Mutating a minibinder against a cyclophilin-like fold protein

The binder covers a patch of strands and neighbouring loops on its target, a cyclophilin-like fold protein from Enterobacteriaceae. Tyrosines, a phenylalanine, a leucine and a valine offer surfaces for packing, with acidic, basic and polar side chains among them. The structures here are model-generated, and every effect on binding is predicted from them rather than measured.

Target sequence: MLIKMTIGQRHYDIELEDNPTAKAFIQQLPLTLTMQELNGNEKFADLSHSLITHPIGPEIVHKGDLMLYGRQTLVLFYETFRTSYRYTPIGRVVAPVTLEDAIGHSSIEVNFLMIQPVNHQ

Starting binder, 88 residues: GSEELKKYALENFSEEDAEILIAFGKKREKEGIDDKFLSPEFLEKHGLKTIEEAYKYYAESDNEEQKDLAEGLRYAVASFRKRKAEAQ

Predicted complex (target, then binder):
Amino acid sequence: MLIKMTIGQRHYDIELEDNPTAKAFIQQLPLTLTMQELNGNEKFADLSHSLITHPIGPEIVHKGDLMLYGRQTLVLFYETFRTSYRYTPIGRVVAPVTLEDAIGHSSIEVNFLMIQPVNHQ
Amino acid sequence: GSEELKKYALENFSEEDAEILIAFGKKREKEGIDDKFLSPEFLEKHGLKTIEEAYKYYAESDNEEQKDLAEGLRYAVASFRKRKAEAQ
Repeated sequence: MLIKMTIGQRHYDIELEDNPTAKAFIQQLPLTLTMQELNGNEKFADLSHSLITHPIGPEIVHKGDLMLYGRQTLVLFYETFRTSYRYTPIGRVVAPVTLEDAIGHSSIEVNFLMIQPVNHQ
Repeated sequence: GSEELKKYALENFSEEDAEILIAFGKKREKEGIDDKFLSPEFLEKHGLKTIEEAYKYYAESDNEEQKDLAEGLRYAVASFRKRKAEAQ
């Protein structure tokens, strides 16, 4: 299942994981977050509602990974690197090549939307 | 709980580190996490008097709950720095 992420004028498709956490995340859409910088490789923001969680140790996070830390902290990784930390996967950006250009090193406003068919009645 | 941590932080940490620790403890309590390794007793027993000292202690631990505290402190520090920058 795909959703749309928008940062400024850039649009990205996110392929969601098939898990209870990703399903709960979809139910909060549409969602606009101000995401803060951490370490030059991830952005994060707290969701207004906790999600069901099932943390894993991914060992390597990849550019474009969207994950949950704890029960409320949405994390978008924009670099690939090794980690010893645990996250619940939510999804990944399908074509993340330009993601660094959109993200920068400051806080960003990020919008998440379900992709829905248009009703022309 | 988080009220006991708040009193301890205000008495024993710098103003800045106390603010970080208090906000962190409140968030963990709101999430329903019982953090025995974030208690005044634990902090005092191990001589952890700064956020940097606490982070290093937890991050180097083999204990999964302490490693989780280290990760959470990273986000707490980042959140504090953002709030401080915006207040100027």

Binder helix 5 supplies most of the interface. Its D68 and G72 meet target Y69, while E71 and R74 lie against target Y85. Its Y75 rests among target L38, F44, Y69, T73 and V75. From helix 2, K27, R28 and E31 add polar contacts, as does Y55 from helix 4. Each mutant is made from and compared with the reference, meaning the best design so far.

A70->F, in binder helix 5, ranks far worse than the starting design. Alanine only grazes target Y85, and with phenylalanine the binder cannot be placed reliably. There is probably too little room here for a large side chain.

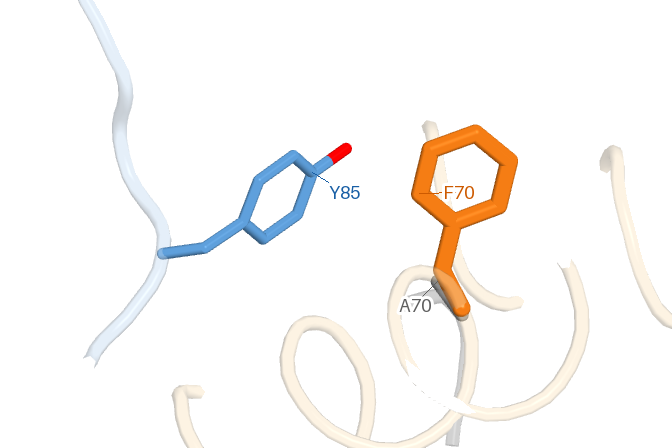
Binder A70->F beside target Y85, with the old side chain in gray, the new one in orange and the target in blue. Only one of the repeated predictions is pictured each time, with dashes for its possible hydrogen bonds; the text follows the consensus of the predictions, so the two can differ.

With S79->R, further along helix 5, the modelled interface improves. Serine scarcely reaches target Q36 and F44, whereas arginine lies against F44, forms a salt bridge with D46 and hydrogen-bonds to T73. Its long stem and charged tip appear to suit an aromatic surface with an acid beside it, although binder Y75 loses a hydrogen bond to target Y87. This mutant becomes the reference.

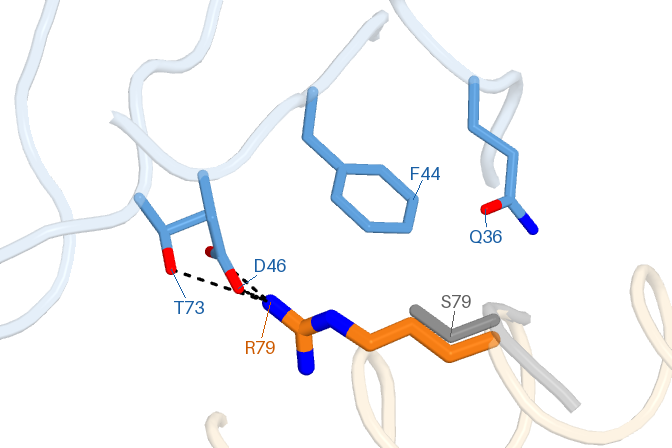
Binder S79->R with target Q36, F44, D46 and T73.

D68->V is expected to reduce affinity sharply. This helix 5 aspartate sits against target Y69 and hydrogen-bonds to it through both backbone and side chain. The valine mutant has no dependable bound arrangement, perhaps because a side chain that branches next to the backbone suits the helix poorly.

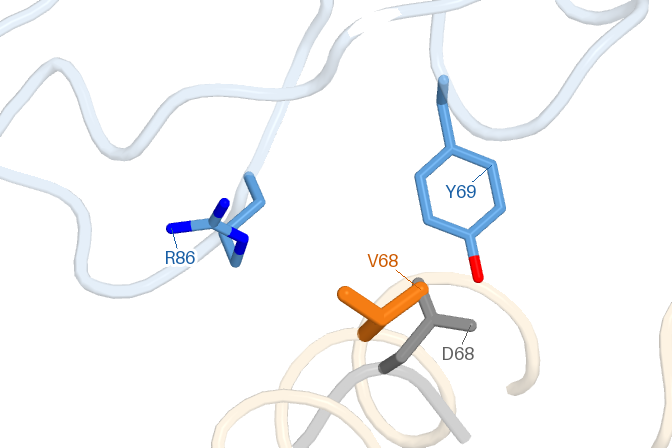
Binder D68->V with target Y69 and R86.

K27->S, in helix 2, makes the modelled interaction much weaker. Lysine forms a salt bridge with target D46, while serine keeps no consistent contact. Hydrogen bonds from binder Y55 to target Y85 and from binder E71 to the target R86 backbone also disappear. Reach and positive charge seem to matter here, even with binder R79 already engaging the same acid.

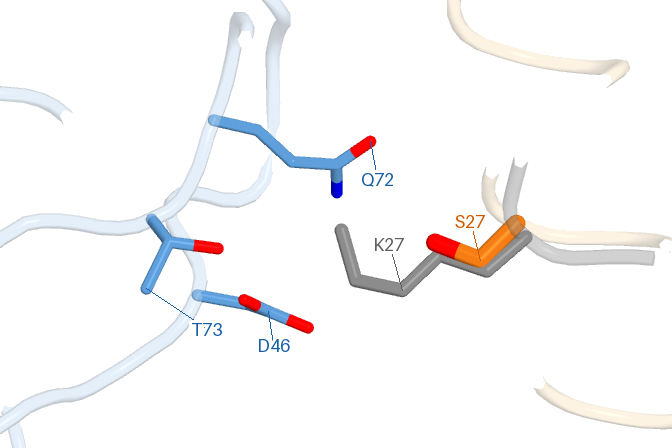
Binder K27->S with target D46, Q72 and T73.

The modelled interface deteriorates severely with Y75->I. Tyrosine fills the largely hydrophobic patch around target L38, F44 and Y69 and hydrogen-bonds to target E42. Isoleucine yields no convincing complex, plausibly because it reproduces neither the flat ring nor the polar tip.

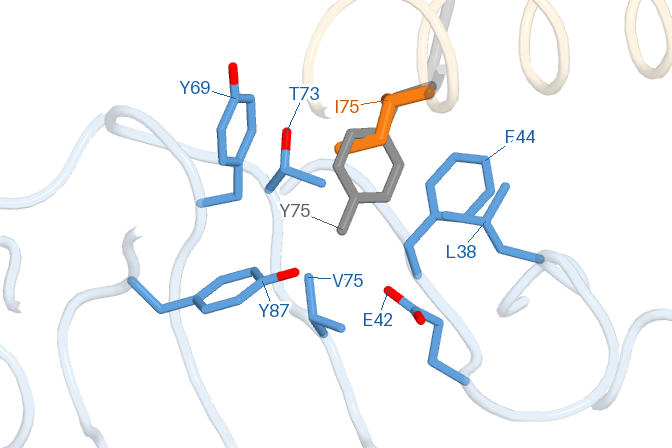
Binder Y75->I with target L38, E42, F44, Y69, T73, V75 and Y87.

D68->F ranks far below the reference. Phenylalanine keeps the backbone hydrogen bond to target Y69 and rests against Y69 and R86, but its side chain cannot hydrogen-bond as aspartate does. Binder E71 also loses its bond to the target R86 backbone and sits near the like charge of target E42. The added bulk may unsettle the surrounding polar contacts.

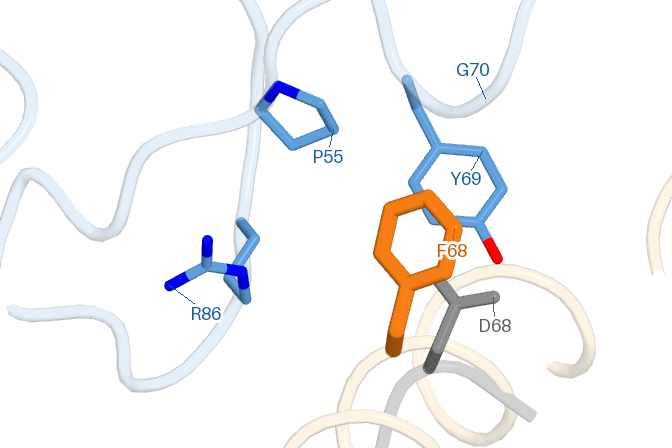
Binder D68->F with target P55, Y69, G70 and R86.

D68->T is expected to hurt greatly. Where aspartate holds target Y69, threonine leaves the binder without a reliable placement. Polarity alone appears insufficient: taken with valine and phenylalanine, this suggests that the position favors the shape or charge of aspartate.

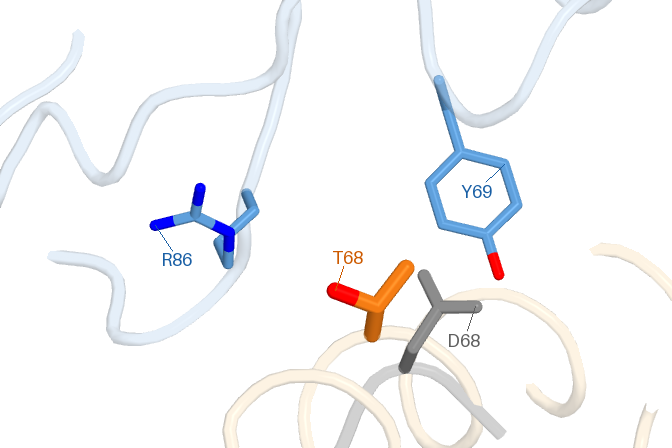
Binder D68->T with target Y69 and R86.

With Y75->F, the modelled interaction gets weaker. The ring packs against the same target residues, but the hydrogen bond to target E42 goes with the hydroxyl, and binder E71 loses its bond to the target R86 backbone. The penalty is milder than for isoleucine, suggesting that ring and hydroxyl both contribute.

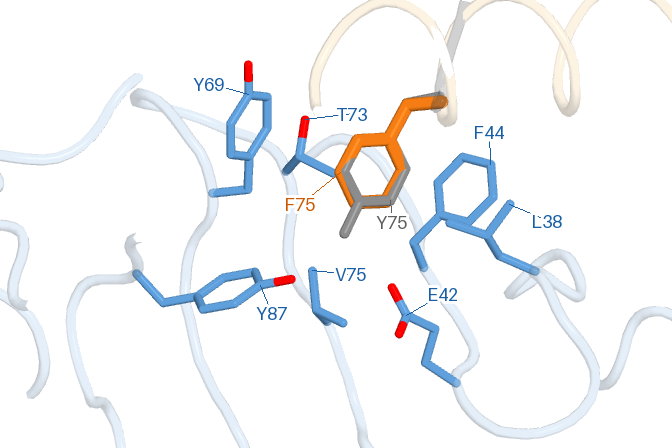
Binder Y75->F with target L38, E42, F44, Y69, T73, V75 and Y87.

A70->L ranks worse. Leucine makes fuller contact with target Y85 than alanine does, and binder E31 and D68 gain hydrogen bonds to the target backbone. However, binder Y55, D68 and E71 lose hydrogen bonds to target Y85, Y69 and R86 respectively, and E71 comes close to the negative charge of target E42. As with phenylalanine, extra bulk seems to cost more than it brings.

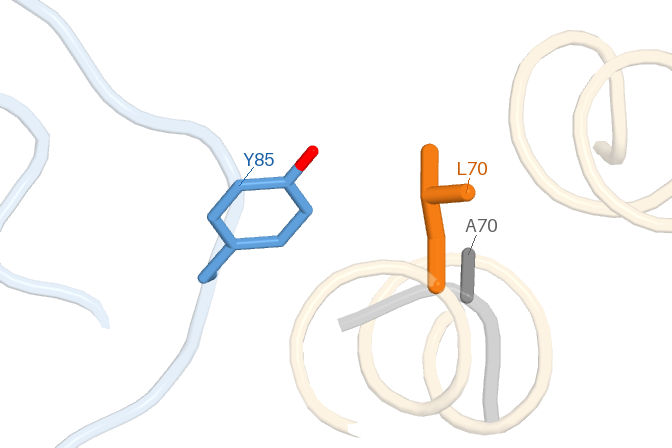
Binder A70->L with target Y85.

K27->N is expected to reduce affinity. The salt bridge to target D46 is lost, and asparagine merely brushes target Q72. The setback is smaller than with serine, but both results point to a need for a long, positively charged side chain.

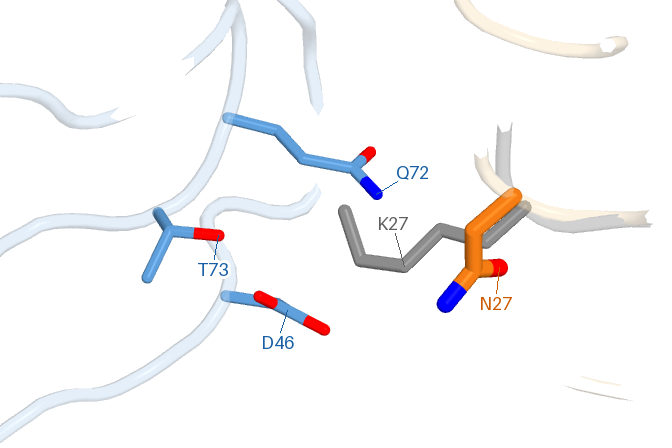
Binder K27->N with target D46, Q72 and T73.

Y75->W ranks far worse. The packing of tyrosine and its bond to target E42 give way to a complex too uncertain to interpret. Being aromatic is apparently not enough, as tryptophan is probably too wide for the site and has no equivalent hydroxyl.

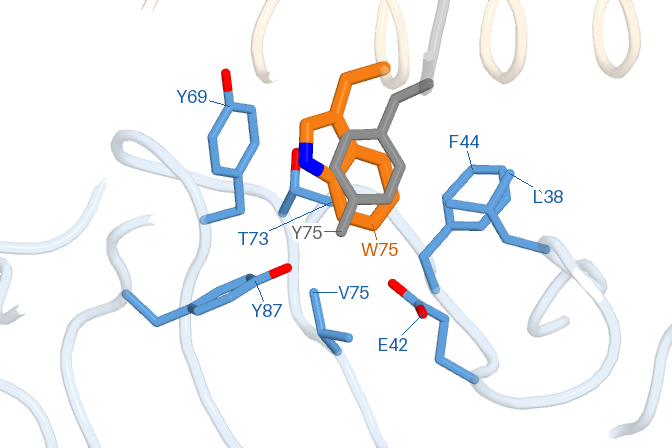
Binder Y75->W with target L38, E42, F44, Y69, T73, V75 and Y87.

With R74->A, in helix 5, the modelled interface deteriorates greatly. Arginine spans target L38 and Y85 and forms a salt bridge with E42, whereas alanine retains only the L38 contact. Binder Y55, E71 and Y75 also lose contacts, and E71 ends up near target E42. The arginine likely both supplies packing and offsets the negative charge in this area.

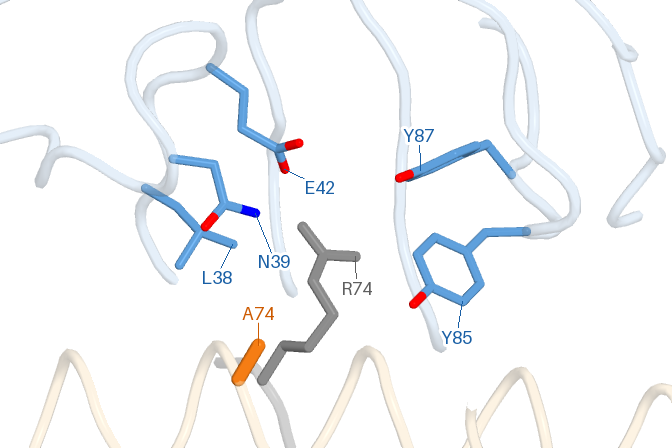
Binder R74->A with target L38, N39, E42, Y85 and Y87.

E71->N, also in helix 5, is expected to enhance affinity greatly. Asparagine keeps the packing against target Y69 and Y85 and the hydrogen bond to Y87, while giving up packing with Y87 and the bond to the R86 backbone. Binder R74 now hydrogen-bonds to target Y87, binder E31 bonds to the target Q72 backbone, and binder E64 leans on target R86. Binder D68 loses its side-chain bond to target Y69, so that bond alone is unlikely to explain the preference for aspartate, and binder Y75 loses contact with target T73. A shorter, neutral residue plausibly avoids repulsion from target E42. The reference now carries E71->N/S79->R.

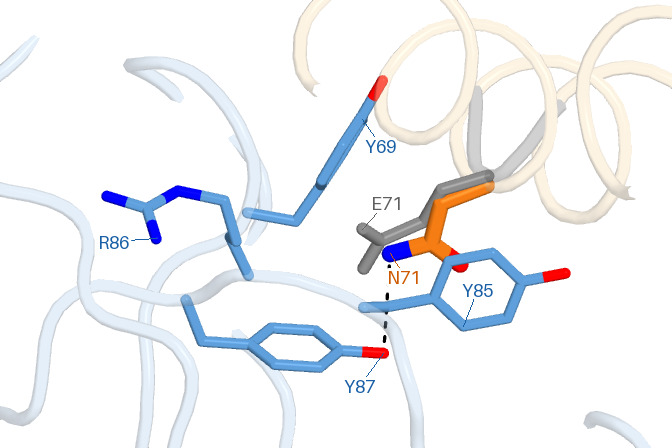
Binder E71->N with target Y69, Y85, R86 and Y87.

D62->A, in a binder loop, leaves the ranking essentially unchanged. Neither residue makes lasting contact with the target, and a new hydrogen bond from binder E31 to the target R71 backbone brings no evident benefit. The mutation is not carried forward.

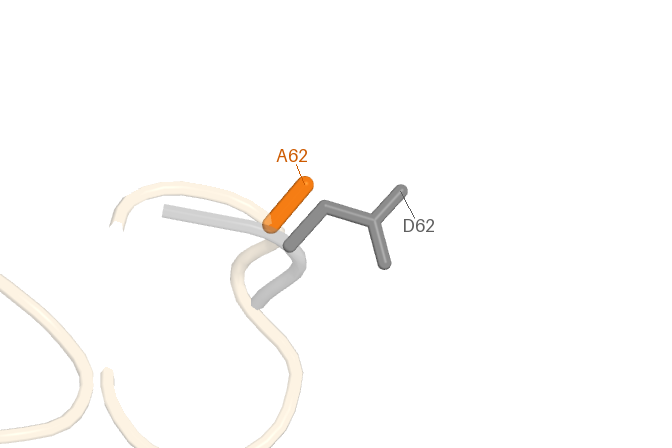
Binder D62->A, with no target residue close enough to be drawn.

R79->L weakens the modelled interaction. Leucine still covers target F44 but cannot form the salt bridge with D46 or the hydrogen bond to T73. Binder A78 also loses its backbone bond to target Q36, and new packing by binder K27 and Y75 does not compensate. Together with the original serine, this suggests that the charged tip of arginine accounts for much of its advantage.

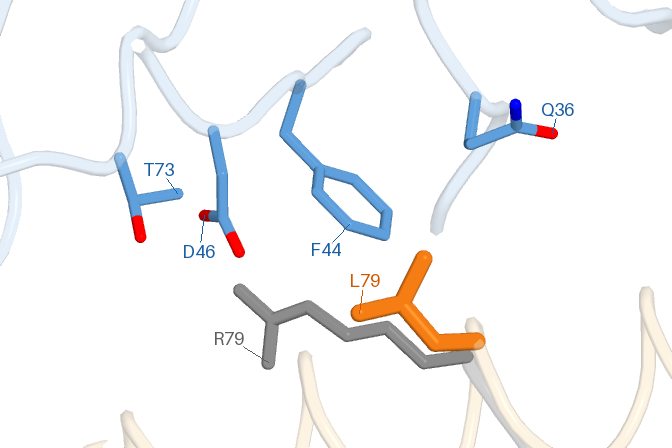
Binder R79->L with target Q36, F44, D46 and T73.

R28->K, in helix 2, is expected neither to help nor to hurt. Arginine hydrogen-bonds to target Y69, which lysine only skims, and binder D68 trades its packing against Y69 for a salt bridge with target R86. These changes may cancel, or the original bond may matter little. The reference keeps R28.

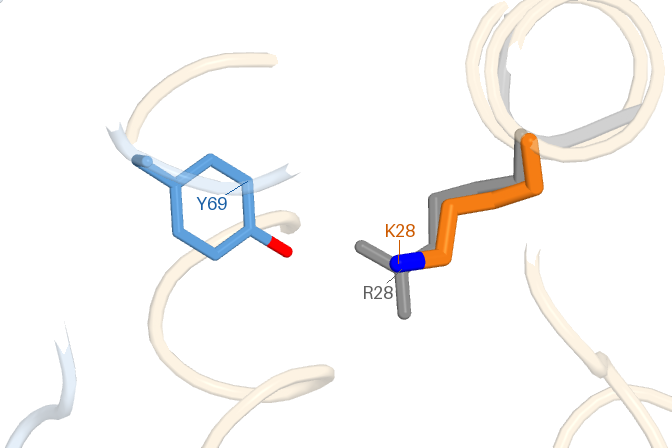
Binder R28->K with target Y69.

Y55->W, in helix 4, ranks about level with the reference. Both side chains hydrogen-bond to target Y85, which may explain the tolerance, and binder D68 again exchanges packing against target Y69 for a salt bridge with R86. Tyrosine stays in the reference.

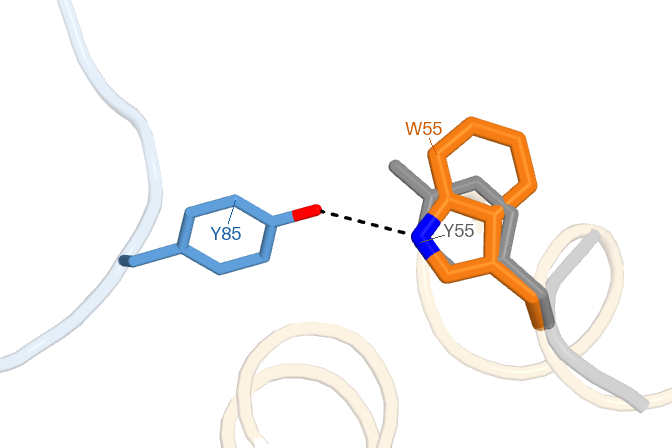
Binder Y55->W with target Y85.

With N71->Y, the modelled interaction gets far weaker. Asparagine fits against target Y69 and Y85 while bonding to Y87, and the tyrosine mutant has no trustworthy bound position. Tyrosine is neutral too, so the likely problem is its size among the target's own rings.

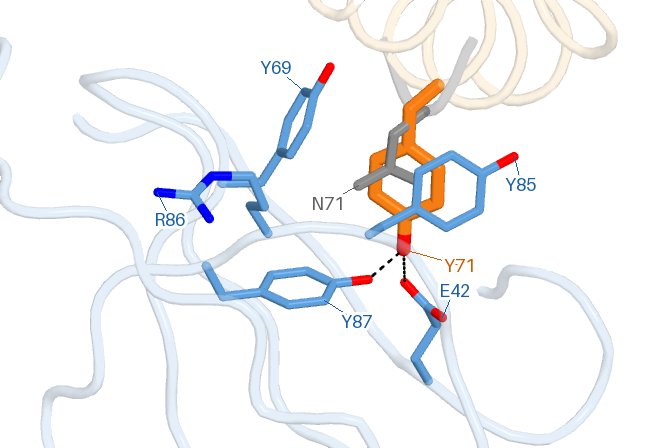
Binder N71->Y with target E42, Y69, Y85, R86 and Y87.

The best design overall is E71->N/S79->R, which ranks far better than the start and has a confidently predicted interface.

Final binder sequence: GSEELKKYALENFSEEDAEILIAFGKKREKEGIDDKFLSPEFLEKHGLKTIEEAYKYYAESDNEEQKDLANGLRYAVARFRKRKAEAQ

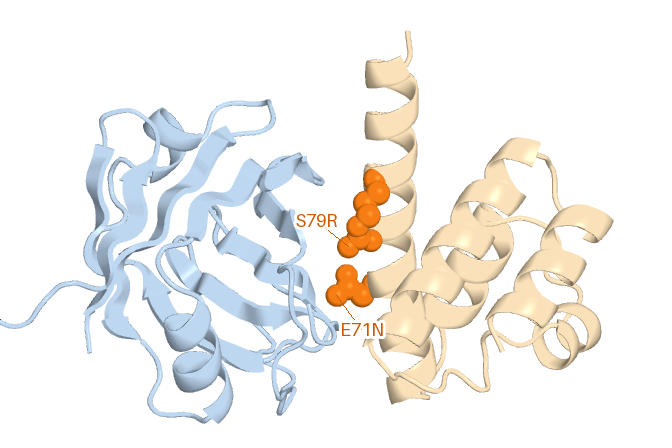
The whole final complex, with the target in pale blue, the binder in pale orange and the side chains from E71->N/S79->R as orange spheres.

Against this target, the predictions favor an interface carried by binder helix 5, with side chains that combine packing and a matching polar group. Position 75 does best with tyrosine, its ring on the patch around target L38, F44 and Y69 and its hydroxyl bonded to E42. Position 71 favors a compact, neutral asparagine that can hydrogen-bond to target Y87. Long, positively charged side chains suit the target's acids, with binder R74 facing E42 and binder K27 and R79 facing D46. Aspartate is preferred at binder position 68 and alanine at 70, while positions 28, 55 and 62 each tolerate the one substitution tried.

The predictions argue against bulk at binder positions 70 and 71, negative charge at 71, and beta-branched or aromatic residues at 68. They also disfavor losing the hydroxyl or changing the ring at 75, and placing shorter, neutral side chains at 27, 74 or 79.